Scientist: Which surface does this nanobody cover?

Colleague: A mostly helical patch, with adjoining loops, on DNA protection during starvation protein from Alphaproteobacteria. Nothing here is measured; structures and outcomes alike are computed predictions.

Scientist: The target sequence is: MAVALKGLTDNARKTSISELNARLADSIALALAVKQAHWNVKGRNFIAVHELFDALHNNLRADIDIFAERVQQLDGVAVGTAEKVAQGSTLKEYPTDLTKAEDHIRALCERYRDHGEKLRAAIDATDEAGDADTVDIFTAASRSVDKDLWFMESHLE

The starting nanobody is: QVQLQESGGGLVQPGGSLRLSCAASGFTSSFFFSSWVRQAPGEGREWVSSIREKTGSTYYADSVKGRFTIARDNVKNTLYLLMDSLKSDDTAVYYCARMAYLSNGRVDFYWGQGTQVTVSS

Backbone model:
Amino acid sequence: MAVALKGLTDNARKTSISELNARLADSIALALAVKQAHWNVKGRNFIAVHELFDALHNNLRADIDIFAERVQQLDGVAVGTAEKVAQGSTLKEYPTDLTKAEDHIRALCERYRDHGEKLRAAIDATDEAGDADTVDIFTAASRSVDKDLWFMESHLE
Amino acid sequence: QVQLQESGGGLVQPGGSLRLSCAASGFTSSFFFSSWVRQAPGEGREWVSSIREKTGSTYYADSVKGRFTIARDNVKNTLYLLMDSLKSDDTAVYYCARMAYLSNGRVDFYWGQGTQVTVSS
């Protein structure tokens, strides 16, 4: 273990590791869904939507790294292999037969709403356990997901 | 306070021309991908044109190709849409939408308030 994190109870450490790995699995699954949409989107406006999806993926990738590194700082094991993500993610399976930009955006918005809800629950769980630094990490991710969701929804209006 | 503001819309006859502007204010980041999007009454939003800021590469919807030109002035940080040979079907509110990488590695998205273009026959 690297430097011990004084002022953090064993319960808070364990709770934070559990929540971070759960949201890590969901974030990885969602990032793959965004790439699925990015590769397969078709239609008159595909280039703008294609670049939108790449920007969304970029933001999720930042969250993925932050969650995994925080697990390591807490002396846990970050779990992000394909099999473990498939087993652990709570997100609805992303369809592999969509092409229209609108269909991809609606499917991604549904999963972003679910992910955002679970990030807010993780904020509450880690706040109750007393890990303010992990609360801050989830809060930043929650705001990023909400902004990205808002921008996607703007494309459906 | 970061803001995109469109201008240059108005009423024009079929076959006419307009130049739309999108002025950026309060920005500390640079844009890398910029677009014009339009919304006709009762319709969803429709992508019109995009430009990659670094390379200058431009992209157009089939419905406007050959008639519209996207351009930018990096000194004034202003995006333009030059519209020629306007048709009644071009009647819409036109929005500027721009993307920038932030120093923390995330992407910010910005959306203007829109400017009305009306092509009356």

Numbering runs sequentially along each chain, without an antibody scheme. Calling the best design so far the baseline, how does the binder swap R52->K in CDR2 compare?

Colleague: It probably matches the baseline. Arginine forms a salt bridge with target E51, and lysine keeps that bridge while resting against the same residue. Either positive side chain seems adequate. R52 stays.

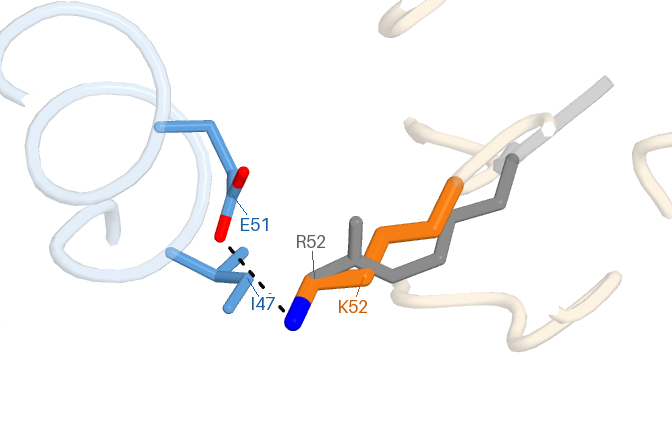
R52->K near target I47 and E51, with the old side chain gray, the new one orange and target residues blue. Throughout, dashed lines are the polar contacts of just the one model drawn; only those that persist from model to model count as bonds in the text.

Scientist: Would R52->H together with V107->L in CDR3 hurt binding?

Colleague: Yes, they're predicted to hurt badly. In the baseline, R52 pairs with target E51, while V107 lies against target A55 and N58 and hydrogen-bonds through its backbone to N59. The variant has no reliable placement. Mostly neutral histidine may forfeit the bridge, but neither swap is isolated here.

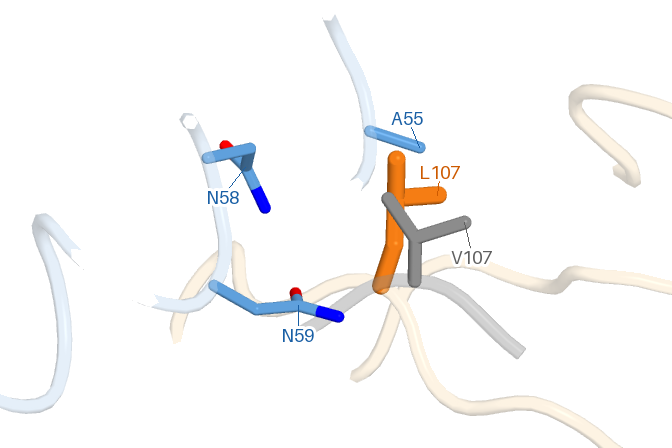
V107->L near target A55, N58 and N59.

Scientist: I need a binder at least as good as the baseline. Does N104->S in CDR3 clear that bar?

Colleague: Yes, it's expected to match it. Neither side chain makes lasting contact with the target, which may explain the tie. N104 stays.

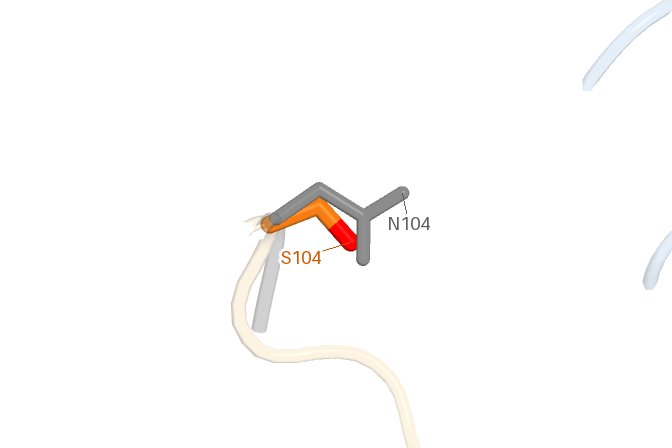
N104->S, with no target residue close enough to draw.

Scientist: Rank F33->P in CDR1 against the baseline. Which binds more strongly?

Colleague: The baseline, by a large predicted margin. F33 covers target A48 and E51, whereas the proline variant's position is uncertain. Proline removes the aromatic surface and constrains the backbone, and either could matter.

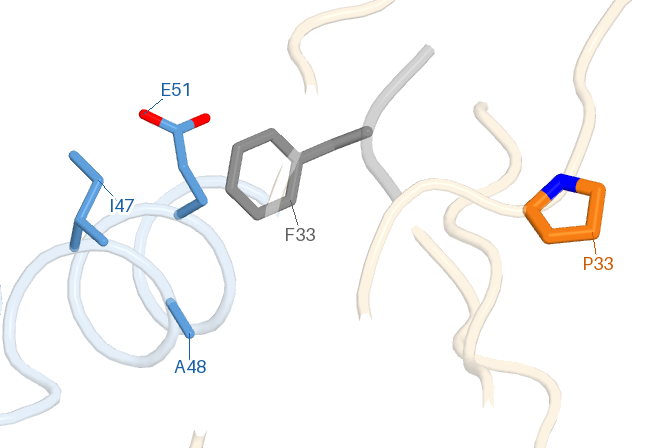
F33->P laid onto the earlier design's pose, near target I47, A48 and E51.

Scientist: How does F109->T in CDR3 affect the binder?

Colleague: It probably underperforms the baseline severely. F109 sits among target L52, A55, L56 and F151, and with threonine no dependable arrangement emerges. A small, polar side chain presumably cannot cover that hydrophobic patch.

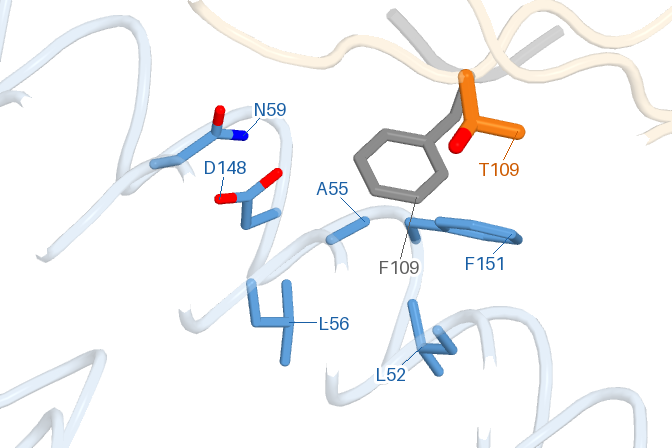
F109->T near target L52, A55, L56 and F151.

Scientist: Would R106->Q in CDR3 hurt?

Colleague: No, it's actually predicted to help. Arginine makes a salt bridge with target D63 and a hydrogen bond to S144. Glutamine instead hydrogen-bonds to the target's N59 backbone and leans on A62. That trade may suit the loop in this setting, and Q106 enters the baseline.

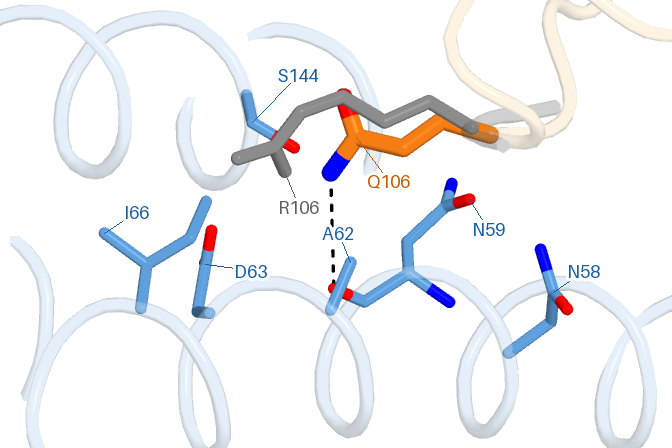
R106->Q near target N59, A62, D63 and S144.

Scientist: Does F33->L with F109->V at least equal that new baseline?

Colleague: No, it's predicted to fall far short. F33 touches target I47, A48 and E51, while F109 touches target L52, A55, L56, D148 and F151. The variant cannot be placed with confidence. Both replacements are hydrophobic, so size or ring shape may matter, though their effects can't be separated.

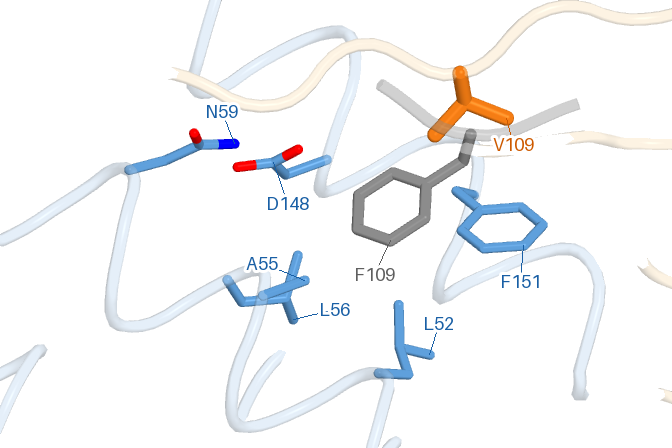
F109->V near target L52, A55, L56, D148 and F151.

Scientist: Which ranks higher, the baseline or a design with S35->Y in CDR1 and T55->S in CDR2?

Colleague: The variant is predicted to bind more strongly. S35 only grazes target A48, whereas tyrosine settles against it and hydrogen-bonds to target H155. Binder W47 loses its A48 contact, and binder position 55 has no consistent contact either way. Tyrosine's reach is a plausible explanation, but the swaps come together, and both carry forward.

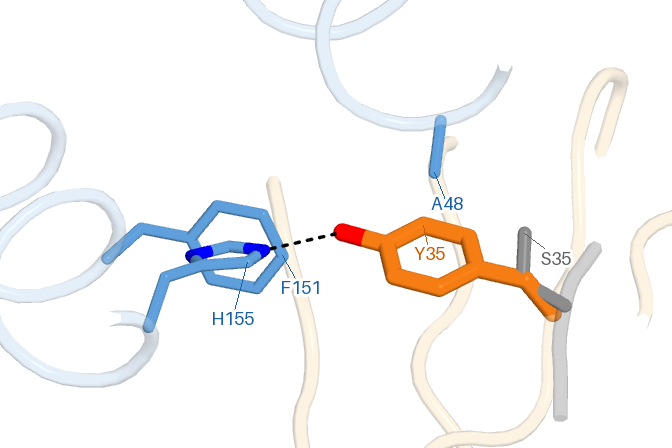
S35->Y near target A48, F151 and H155.

Scientist: Evaluate Y35->W against that baseline.

Colleague: It probably underperforms. Tryptophan keeps the contact with target A48 and adds F151, but loses the hydrogen bond to H155. Tyrosine's hydroxyl may be worth more here than a larger ring, so Y35 stays.

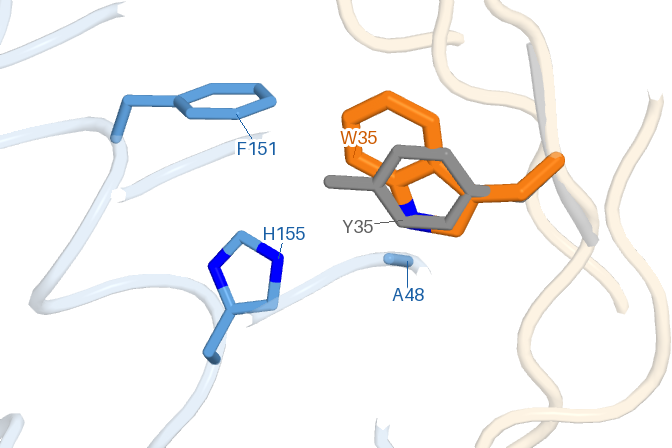
Y35->W near target A48, F151 and H155.

Scientist: Would F33->L plus S50->I in CDR2 weaken binding?

Colleague: Yes, that's the prediction. Of F33's target partners, I47, A48 and E51, leucine keeps only E51. Isoleucine presses on I47 and A48, which S50 merely brushes. Elsewhere, binder R45 gains contact with target E157, and binder M99 loses target E51. The added packing apparently doesn't replace the ring, although either swap could be responsible.

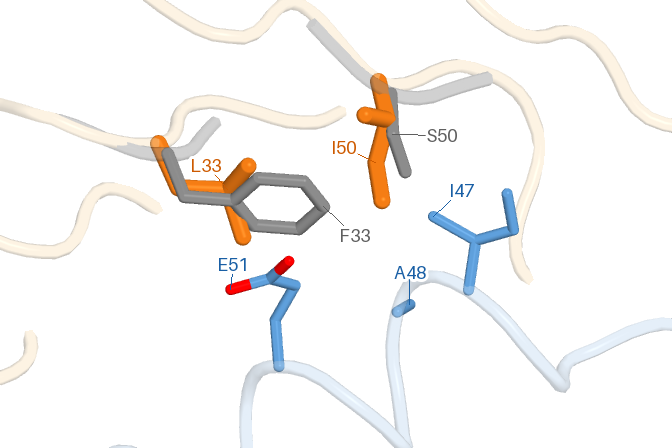
F33->L and S50->I near target I47, A48 and E51.

Scientist: Does Q106->L meet the baseline's standard?

Colleague: Yes, it's expected to match it. Leucine still touches target N59 but gives up the hydrogen bond to its backbone and the contact with A62. Those interactions seem dispensable here. The baseline keeps Q106.

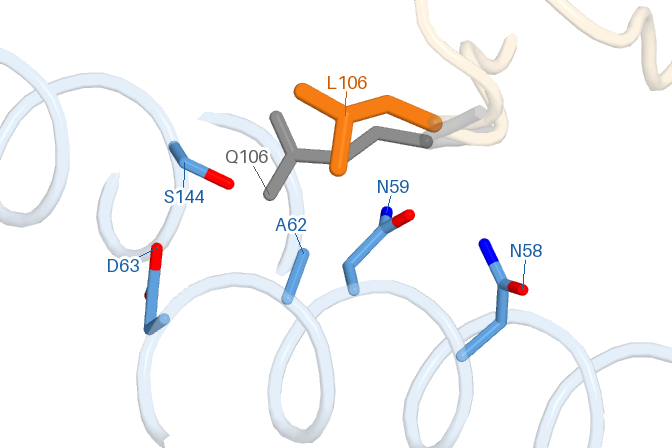
Q106->L near target N59 and A62.

Scientist: With Y35 present, how does F33->P rank?

Colleague: The baseline is predicted to bind far more strongly. Its F33 spans target I47, A48 and E51, while the proline design again lacks a trustworthy placement. The nearby tyrosine apparently cannot compensate.

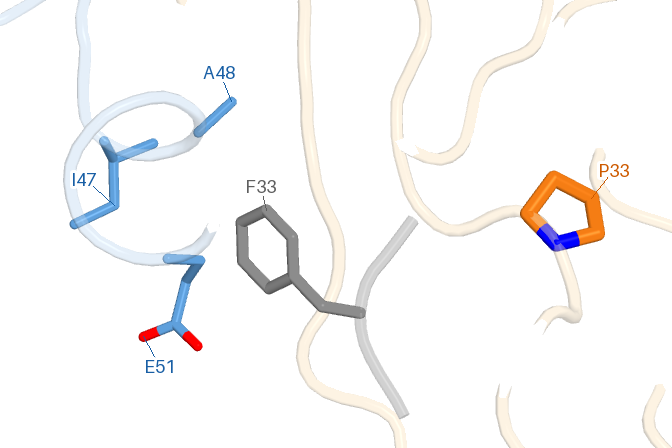
F33->P superimposed on the earlier design's pose, beside target I47, A48 and E51.

Scientist: How does M99->R in CDR3 compare?

Colleague: It probably does much worse than the baseline. Methionine lies against target E51 and L52, and the arginine design has no clear docking position. Although E51 is acidic, burying a charge beside L52 may be too costly.

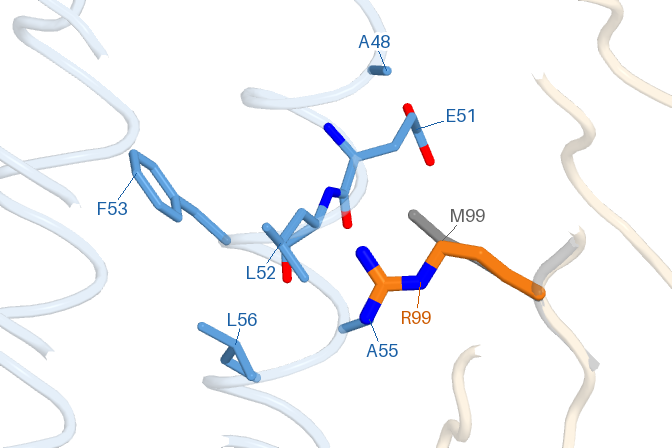
M99->R laid onto the earlier design's pose, near target E51, L52, F53 and L56.

Scientist: Would M99->K hurt?

Colleague: Yes, it's predicted to hurt greatly. Lysine is closer to methionine in shape, yet the packing against target E51 and L52 again gives way to an uncertain pose. That suggests charge is the difficulty.

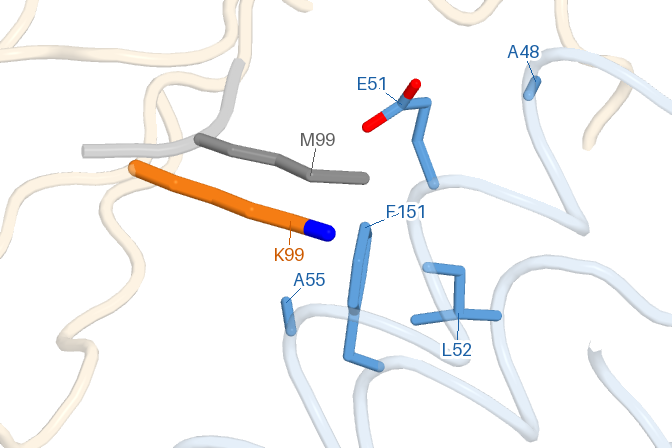
M99->K near target E51, L52 and F151.

Scientist: Is Q106->R at least as good as the baseline?

Colleague: Yes, it's predicted to surpass it. Arginine keeps glutamine's hydrogen bond to the target's N59 backbone and its A62 contact, adding the D63 salt bridge and S144 hydrogen bond. In the starting design it makes only the last two. With Y35 and S55 present, the binder may sit differently enough to allow both sets, which could explain the reversal. R106 carries forward.

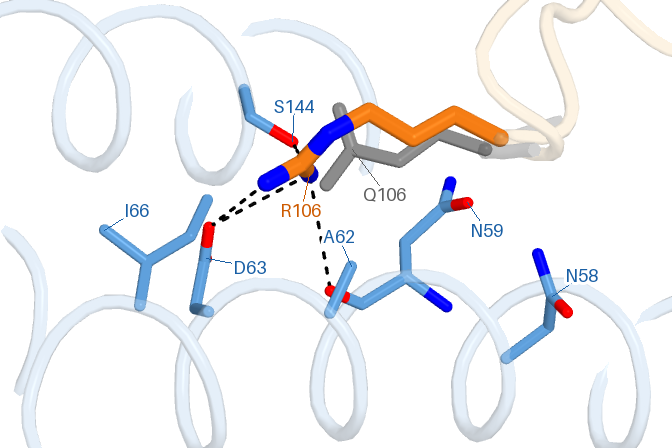
Q106->R near target N59, A62, D63 and S144.

Scientist: Rank M99->R against this updated baseline.

Colleague: The baseline is expected to bind much more strongly. M99 still meets target E51 and L52, and arginine again leaves the complex unresolved, consistent with a site that prefers an uncharged side chain.

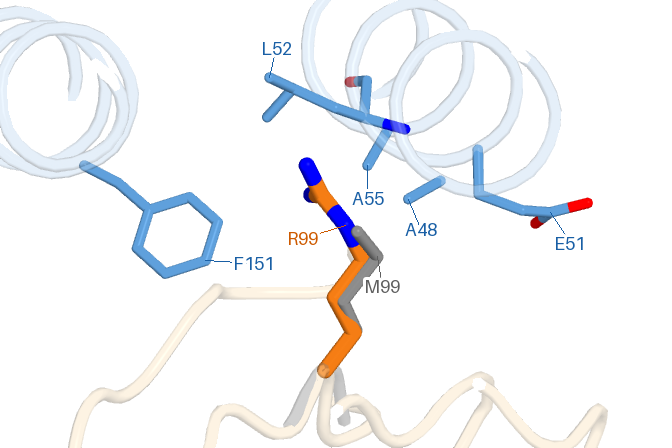
M99->R superimposed on the earlier design's pose, near target E51, L52 and F151.

Scientist: How does V107->L fare on its own?

Colleague: It probably underperforms the baseline. Leucine keeps valine's contact with target A55 and its backbone hydrogen bond to N59, and also reaches N58. Meanwhile, binder W47 gains target A48, and binder F33 loses target I47. The extra bulk may shift the binder unfavorably, so V107 stays.

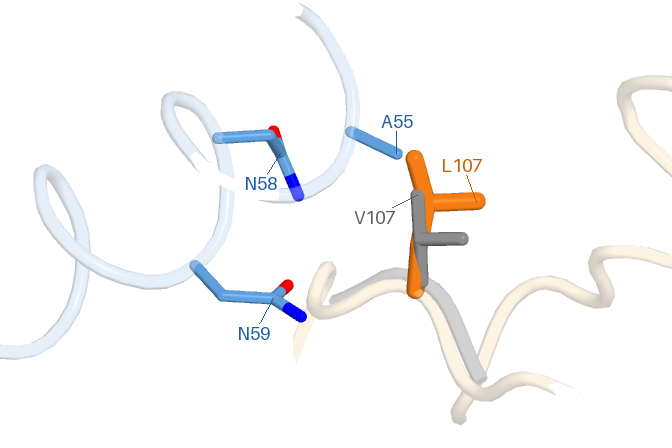
V107->L near target A55, N58 and N59.

Scientist: Would R106->N hurt?

Colleague: No, no real effect is predicted. Asparagine only skims target N58, N59 and A62, losing arginine's A62 packing and its bonds to N59, D63 and S144. The contacts don't explain the tie. R106 stays.

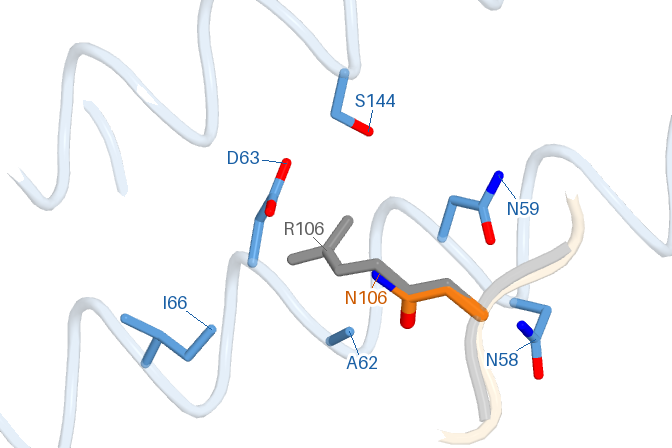
R106->N near target N58, N59, A62, D63 and S144.

Scientist: Which design is best overall?

Colleague: The starting sequence with S35->Y and T55->S, position 106 having returned to arginine. It is predicted to be far better than the start, with a confidently modelled interface.

Its sequence is: QVQLQESGGGLVQPGGSLRLSCAASGFTSSFFFSYWVRQAPGEGREWVSSIREKSGSTYYADSVKGRFTIARDNVKNTLYLLMDSLKSDDTAVYYCARMAYLSNGRVDFYWGQGTQVTVSS

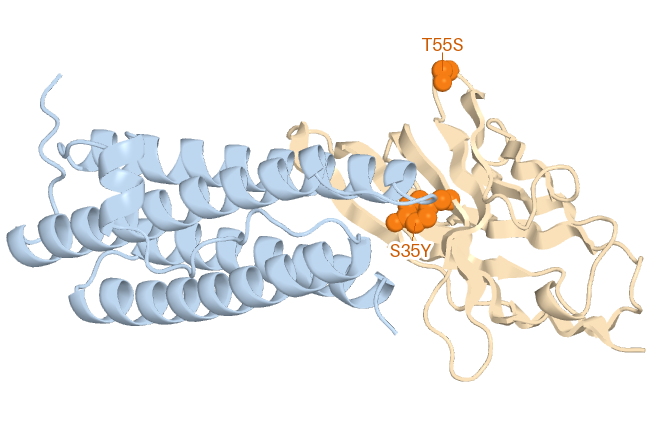
The whole final complex, with the target pale blue, the binder pale orange and side chains that differ from the start as orange spheres.

Scientist: So what does this target want from a binder?

Colleague: The predictions favor an aromatic and nonpolar core: binder F33 over target I47, A48 and E51, binder M99 against target L52, and binder F109 among target L52, A55, L56 and F151. At binder position 35, they favor tyrosine, which reaches target H155, over tryptophan. At 107, compact valine beats leucine.

Around that core, arginine or lysine at binder position 52 pairs with target E51. Binder D108 pairs with target K147, and binder W111 lies against target W150 and F151, though no swap tests either. Binder position 104 accepts serine, and 106 tolerates several side chains, with a preference that depends on the rest of the design.

The predictions argue against proline at binder position 33, positive charge at 99 and a small, polar side chain at 109. Designs that replace either interface phenylalanine all rank lower.